# Fitting a minibinder to a helical face of a Rhodovulum protein

How does a small protein grip a surface that is both greasy and charged? The site on this target, a chemoreceptor zinc-binding domain-containing protein from Rhodovulum sp. P5, is a helical face where valines, leucines and a methionine lie among acidic and basic side chains. A binder has to cover the nonpolar patch without stranding the charges around it.

Target sequence: MIELIDVAVAGHMERHLLLQKAIERGRRGPEPENVADPKICRLGKWLYGSEIDEATRRSEAFTVVNRLHNNFHDCAGRIMDLARDFKPEQATALLHGEYKTHSDKLVRALLLWKQELLMAERKKRVA

Starting 90-residue minibinder: STEEEVEEFFERFLRLFRRLRRASRRGRLSNEEIRERIKEFLRELAEAFGDDAPELVEEYEEESPDYPDDSDELLSLFIFIMYEIFQRLQ

Predicted structure:
């Protein structure tokens, strides 16, 4: 779980770079549905997969991360649509505005969840 | 352009991060070697982008006694620091 959080942050930086290139290249970028689909990335495959126990699925950390992750991908899809629709100025504004806000919230939520998991592991060892 | 330079630099960072993580898991690098690679990369970043990122790089270097002893935690710190710098350069 903690390992996946670090990989997810790296993957989200990669997503930002991909969107930047799509804005520069227009229709030569990746397909919009792949960017907007929250189930395809590693974090998304885990969030929507069957490996998560019920206690985790009901947790506040899961609920917050899942919502922010969905918002992040939706915004990424909107940026890709604008880039492919020959609207690079609108796509750039969205990338530096709303997208950046979603990315910051998601990364902070992942960090908080990671800290909760580390604290829970420490309590198990003491107990 | 500056935007292209940021993109190329962070593509290089992502490749480095994955290589360090793989090497650490295979026992090929000690925690001290990972620290040195991180410091070297942060210095390269400061030289490339100057005043845009100096506060975060300076804080990381000054907080050396607080470095995690665990390599996975050290790499985790690295990815979160680089994420913050990336956002500031946007």
């Amino acid at each position: 779980m903690i390992e996946l959080i670090d990989v997810a942050v790296a993957g989200h930086m990669e997503r930002h770079l991909l969107l930047q290139k799509a804005i520069e290249r227009g229709r030569r970028g990746p397909e919009p549905e792949n960017v907007a689909d929250p189930k395809i990335c590693r974090l998304g495959k885990w969030l929507y997969g069957s490996e998560i126990d019920e206690a985790t699925r009901r947790s506040e950390a899961f609920t917050v991360v899942n919502r922010l992750h969905n918002n992040f991908h939706d915004c990424a899809g909107r940026i890709m649509d604008l880039a492919r629709d020959f609207k690079p100025e609108q796509a750039t504004a969205l990338l530096h505005g709303e997208y950046k806000t979603h990315s910051d919230k998601l990364v902070r939520a992942l960090l908080l969840w990671k800290q909760e998991l580390l604290m829970a592991e420490r309590k198990k060892r003491v107990a | 352009s500056t935007e292209e330079e940021v993109e190329e630099f962070f593509e290089r960072f992502l490749r480095l991060f994955r290589r360090l993580r793989r090497a650490s898991r295979r026992g090929r690098l000690s925690n001290e070697e990972i620290r040195e690679r991180i410091k070297e990369f942060l210095r390269e970043l400061a030289e490339a982008f100057g005043d845009d990122a100096p506060e975060l790089v300076e804080e990381y270097e000054e907080e050396s006694p607080d470095y995690p002893d665990d390599s996975d935690e050290l790499l985790s710190l690295f990815i979160f620091i680089m994420y913050e710098i990336f956002q500031r350069l946007q």

All structures and binding effects here are computed in silico, not measured. Each variant mutates the binder and is compared with the parent sequence, the best design so far.

## Helix 4 and its neighbours

The first variant combines Y67H, at a loop residue with no lasting target contact, and I79V, where isoleucine rests on the target's Asp6, Val9 and Ala10. It is predicted to improve binding and becomes the parent sequence. Val79 keeps target Asp6 and Val9, and binder Phe17 now reaches target Asp6 and Val7. The smaller side chain may let helix 1 settle closer, though Y67H could also contribute.

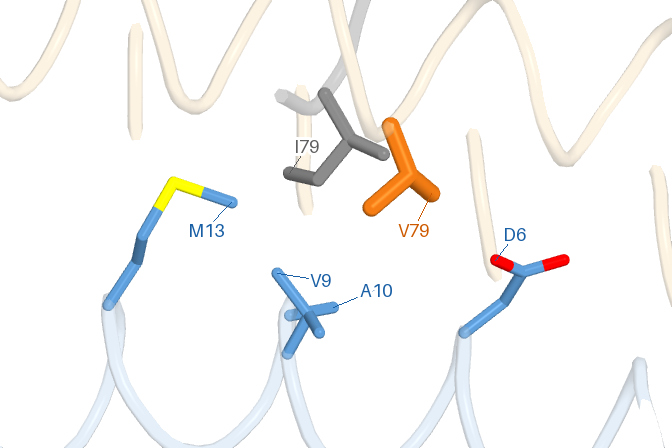
I79V beside target Asp6, Val9, Ala10 and Met13, with the old side chain gray, the new one orange and target residues blue. The close-ups each come from a single predicted structure, whose polar contacts are dashed; only those that persist from model to model count as bonds in the text.

F80T replaces a ring lying on target Leu111, and F86Y alters one against target Met13, His16 and Leu17. The pair underperforms in silico. Thr80 and Tyr86 hydrogen-bond to the target's Lys114 and His16, respectively, which perhaps fails to repay the lost leucine contacts.

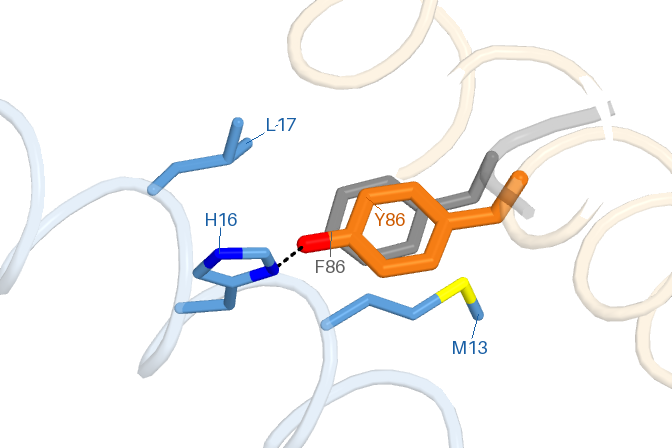
F86Y with target Met13, His16 and Leu17.

E73Y removes a salt bridge to target Arg125, while F86L takes the ring away from target Met13, His16 and Leu17. Predicted binding is far weaker, and no reliable complex emerges. Leucine may cover this patch poorly, but either mutation could be responsible.

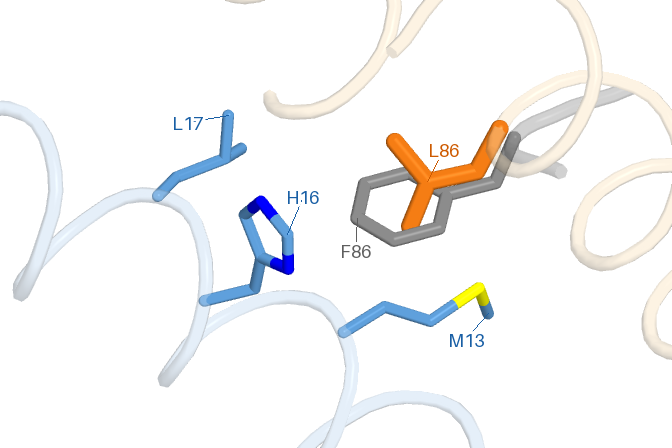
F86L with target Met13, His16 and Leu17.

L14G and F17L shrink helix 1 residues that cover the target's Ala10 and Glu14, and Asp6, Val7 and Ala10, respectively. With them come E73R, at the bridge to target Arg125, and S76R, at a hydrogen bond to target Asp6. The set is predicted to be strongly deleterious, leaving the binder's placement uncertain. Lost packing and a helix-loosening glycine are plausible causes.

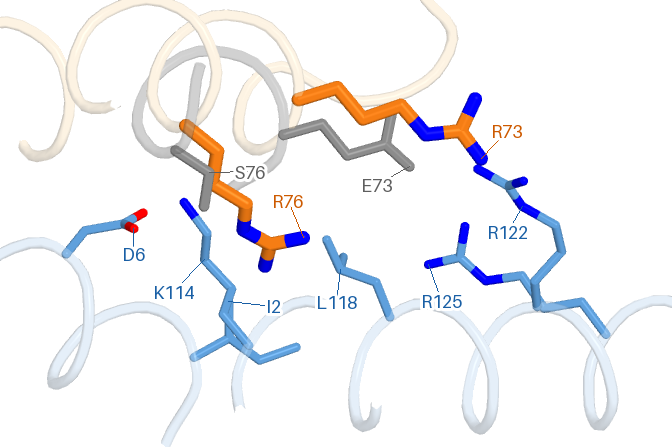
S76R and E73R near target Asp6, Lys114, Arg122 and Arg125.

The next variant joins D72G, which only grazes target Glu3 and Asp6, to E73R, F86Y and Y83T. The original Tyr83 nestles among target Val9, Met13 and Val107. This variant is predicted to bind much more weakly. Arg73 faces the like charge of target Arg125 and Tyr86 again bonds to target His16. Thr83 touches target Val9 and Leu111 but gives up Met13 and Val107, probably a costly loss.

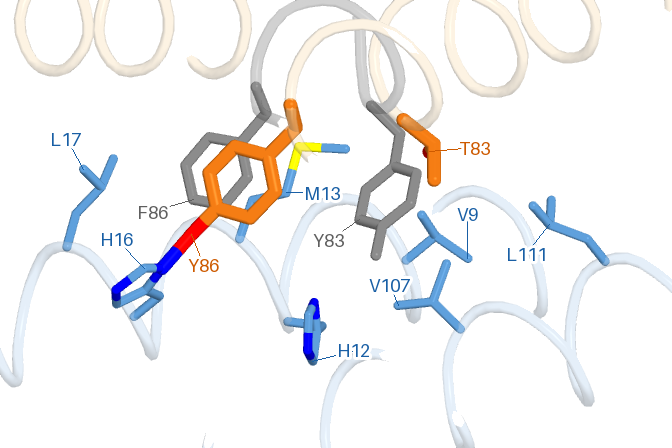
Y83T and F86Y amid target Val9, Met13, His16, Leu17, Val107 and Leu111.

F80L changes the ring on target Leu111, and Q90H replaces a hydrogen bond to target His16. The predicted effect is neutral, so the parent sequence stays. Leu80 hardly reaches target Leu111, while His90 lies against target His16. The ring at 80 appears dispensable.

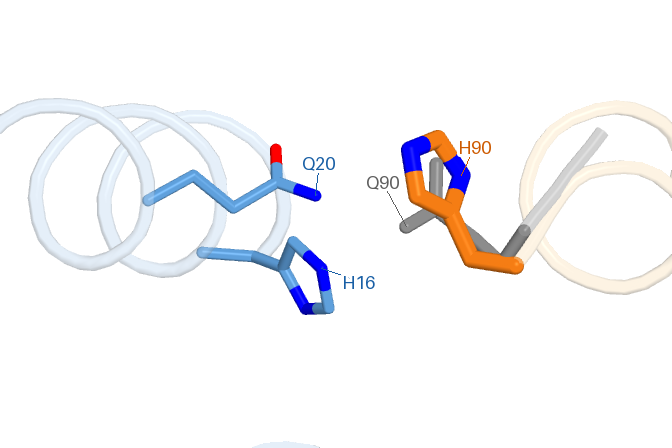
Q90H near target His16 and Gln20.

## Helix 1 along the acidic edge

L14F enlarges the residue over target Ala10 and Glu14. R21Q removes an arginine that leans on target Val7 and pairs with Glu3, close to the like-charged Arg42. Predicted binding is essentially unchanged, and neither mutation is kept. Phe14 spreads over target Met13, Glu14 and Leu17, and Gln21 hydrogen-bonds to target Glu3, so the new contacts may simply balance the old.

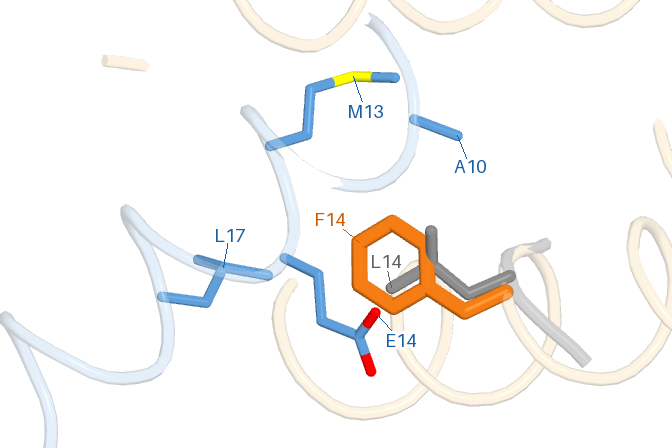
L14F with target Ala10, Met13, Glu14 and Leu17.

## The pocket between Val9, Met13 and Val107 of the target

S76I removes the hydroxyl bonded to target Asp6, and Y83R replaces the ring among target Val9, Met13 and Val107. Together they are predicted to impair binding severely. No dependable pose results, possibly because a charge enters a greasy pocket while a hydrocarbon meets an acid.

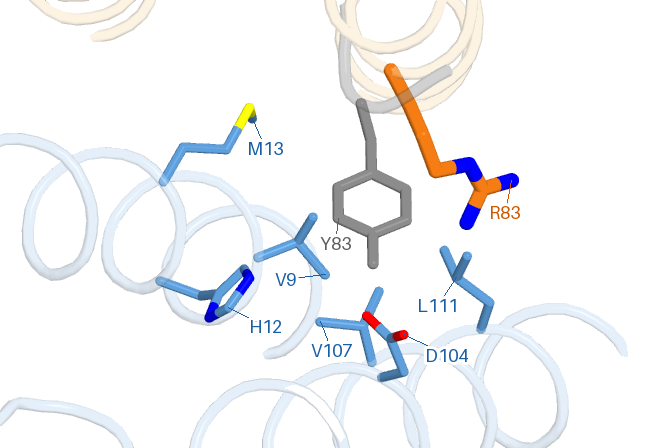
Y83R overlaid on the parent's pose, near target Val9, Met13, Asp104 and Val107.

Y83I puts a branched side chain in that pocket, and Q90E acidifies the glutamine bonded to target His16. The variant underperforms badly in silico, with no trustworthy docking. If position 83 is the cause, being nonpolar is not enough there.

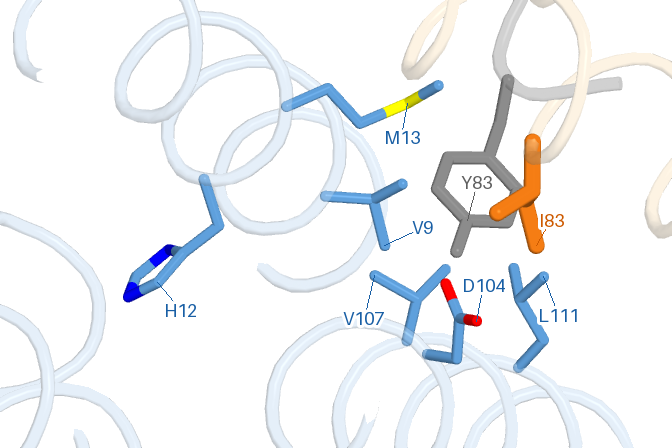
Y83I with target Val9, Met13, Val107 and Leu111.

Y83W enlarges the pocket ring, alongside F13L (on target Met13), R25Q (skimming target Glu3) and Q90N (bonded to target His16). The combination is predicted to be highly deleterious. Trp83 contacts target His12, Met13, Asp104 and Val107 but leaves Val9. Gln25 bonds to target Glu3, whereas Leu13 loses its contact and Asn90 only brushes the target. Binder Phe10 also leaves target Met13, so disturbed packing there may matter even though binder Met82 moves in.

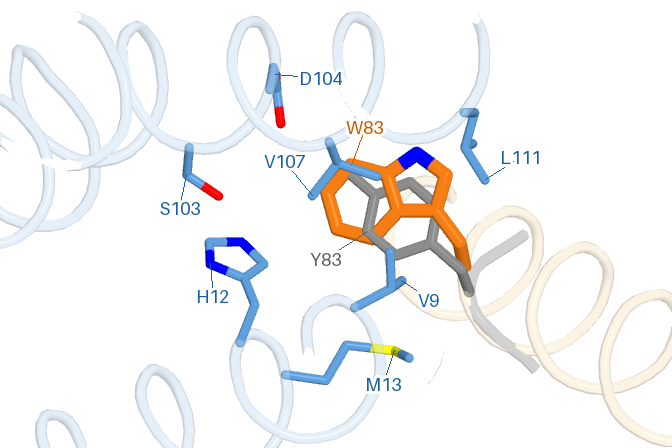
Y83W among target Val9, His12, Met13, Asp104 and Val107.

## Around the target's Glu3, Asp6 and Met13

R21Y, E73W and S76Y put aromatic rings on the polar partners of target Glu3, Arg125 and Asp6, while F86L trims the cover on target Met13, His16 and Leu17. Binding is predicted to be far weaker, and the binder finds no clear position. Crowding the charged rim is one possible explanation.

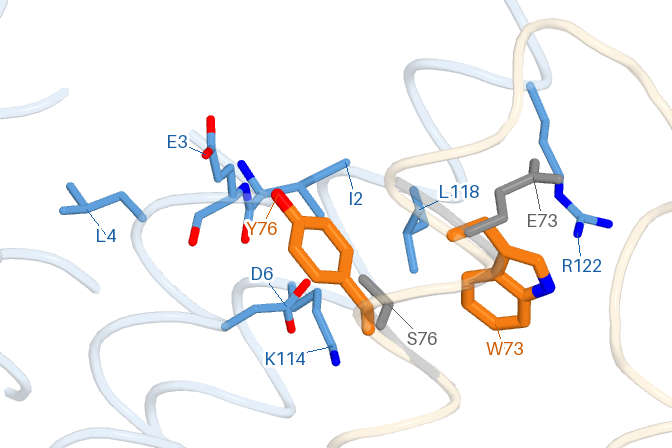
S76Y and E73W superimposed on the parent's pose, near target Glu3, Asp6, Lys114 and Leu118.

F17M replaces the ring across target Asp6, Val7 and Ala10, and R21N shortens the partner of target Glu3. This pair is predicted to impair binding greatly, without a credible complex. Since glutamine is tolerated at 21 alongside L14F, suspicion falls on the lost ring or asparagine's shorter reach.

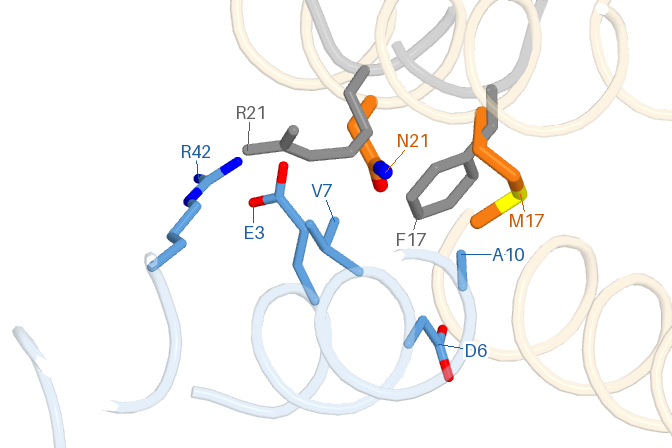
R21N and F17M with target Glu3, Asp6, Val7 and Ala10.

F10W enlarges a ring on target Met13, and L75Q changes a residue just skirting target Asp6. In silico, the variant underperforms by a wide margin. Trp10 sits on target Leu17 instead, binder Phe86 loses that leucine, and Gln75 makes no lasting contact. The bigger ring may disrupt its neighbours, or glutamine may unsettle the binder's fold.

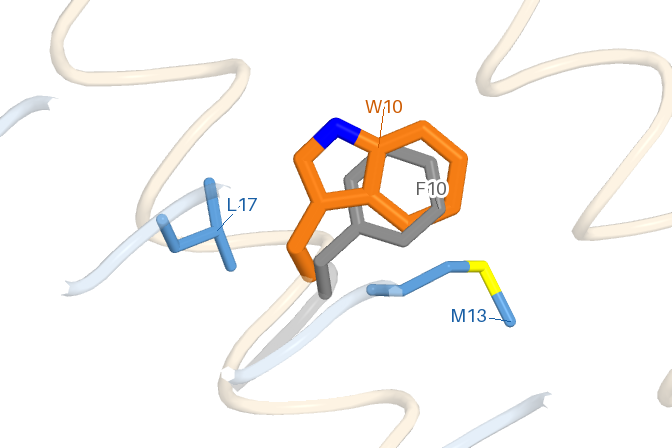
F10W beside target Met13 and Leu17.

F17K swaps the ring over target Asp6, Val7 and Ala10 for a charge, and E73Q neutralizes the partner of target Arg125. The variant is predicted to bind far more weakly and has no settled pose. Lysine could in principle pair with the aspartate, but probably cannot replace a flat nonpolar surface.

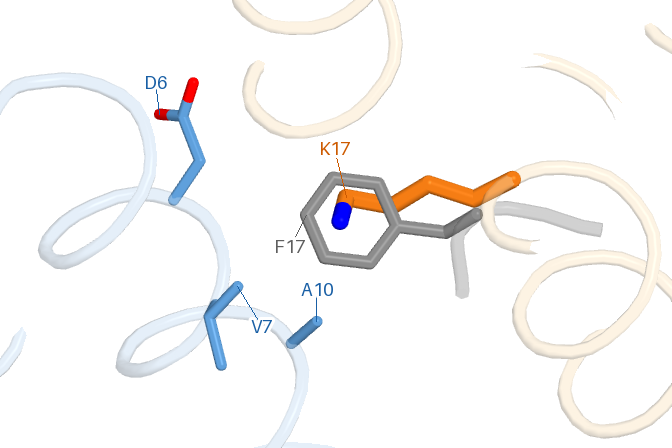
F17K with target Asp6, Val7 and Ala10.

R21D reverses the charge facing target Glu3, while S76K lengthens the residue bonded to target Asp6. The prediction is strongly deleterious, and the binding mode is unresolved. Asp21 would face another acid and Lys76 would approach target Lys114, so repulsion is plausible at both.

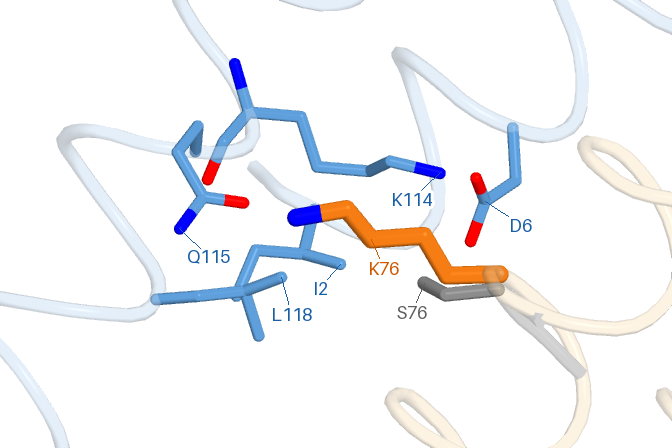
S76K placed on the parent's pose, near target Asp6, Lys114 and Leu118.

R21G, E73L and S76A strip away the polar links to target Glu3, Arg125 and Asp6, and D69F changes a loop residue with no regular target contact. Predicted binding is severely impaired, with no convincing arrangement of the chains. Losing those links together may leave this end unanchored.

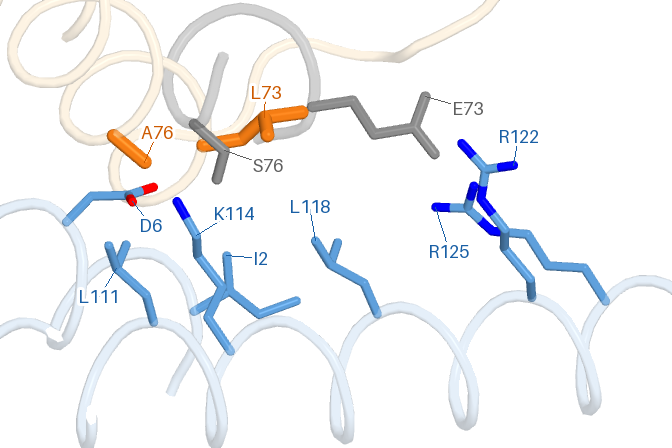
S76A and E73L mapped onto the parent's pose, near target Asp6, Lys114, Arg122 and Arg125.

## The target's Glu14 and His16 and the binder's C-terminus

L14Y changes the residue over target Ala10 and Glu14, and Q90E the one bonded to target His16. The pair is predicted to bind much more weakly. Tyr14 adds target Gly11 and Glu90 keeps its hydrogen bond, but binder Arg18 loses its salt bridge to target Glu14 and binder Phe86 leaves target Leu17. Those losses may contribute, though the contacts hardly explain so large a drop.

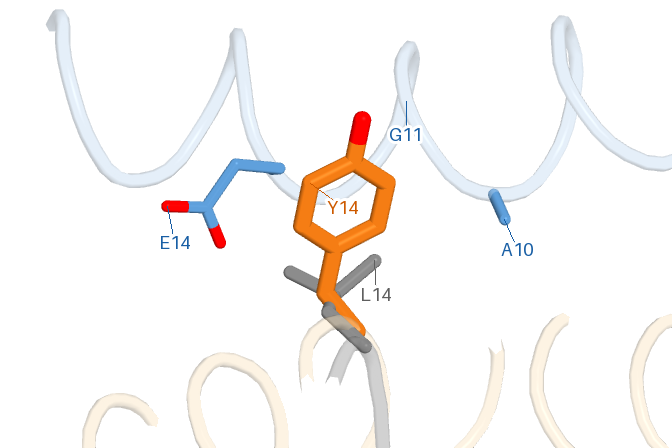
L14Y with target Ala10, Gly11 and Glu14.

E73R and F80E alter the partners of target Arg125 and Leu111. They come with Q87A, at a residue lightly touching target Lys100 and Asp104, and Q90F, at the bond to target His16. The set is predicted to be beneficial and is carried forward. Glu80 forms a salt bridge with target Lys114, Ala87's backbone bonds to target Lys100, and Phe90 covers target His16, Leu17 and Gln20. These gains presumably outweigh Arg73 sitting near target Arg122 and binder Phe86 leaving target Leu17, but no mutation can be credited alone.

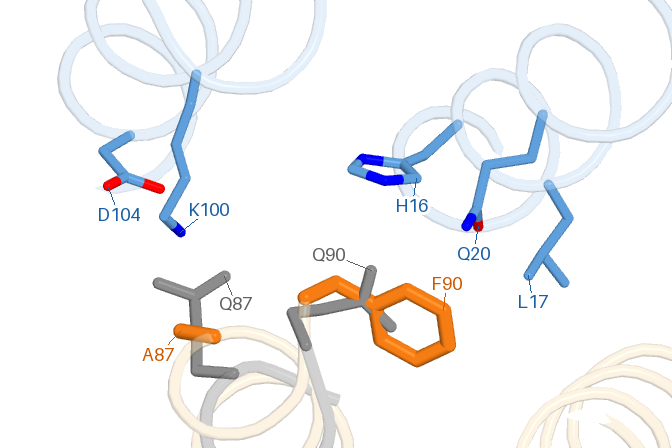
Q90F and Q87A with target His16, Leu17, Gln20, Lys100 and Asp104.

## The whole interface

The best design carries Y67H, E73R, I79V, F80E, Q87A and Q90F. It far outperforms the start in silico, and its interface is predicted with confidence.

Final sequence: STEEEVEEFFERFLRLFRRLRRASRRGRLSNEEIRERIKEFLRELAEAFGDDAPELVEEYEEESPDHPDDSDRLLSLFVEIMYEIFARLF

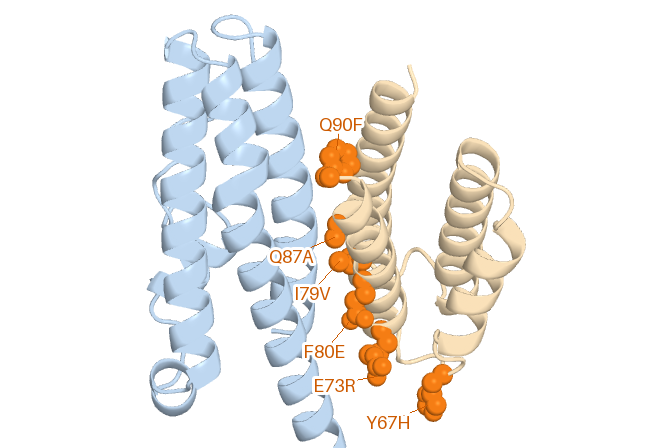
The final complex, target pale blue and binder pale orange, with side chains that differ from the start as orange spheres.

Because the mutations come in groups, what this target wants is an inference. The predictions favor an aromatic core in the binder: Phe10, Phe13 and Phe86 around target Met13, Phe17 across target Asp6, Val7 and Ala10, and Tyr83 among target Val9, Met13 and Val107, with its hydrogen bond to Asp104. Valine suits binder position 79, and phenylalanine at 90 extends the cover to target His16, Leu17 and Gln20.

At the rim, they favor matched polar partners: binder Ser76 for target Asp6 and Lys114, Glu80 for target Lys114, Arg18 for target Glu14, and a long hydrogen-bond donor at 21 for target Glu3. The binder's salt bridge from position 73 appears expendable. The changes to avoid are those seen only in variants with much weaker predicted binding, above all replacing binder Phe17, Ser76 or Tyr83, along with leucine at 86 or an acid at 21 or 90.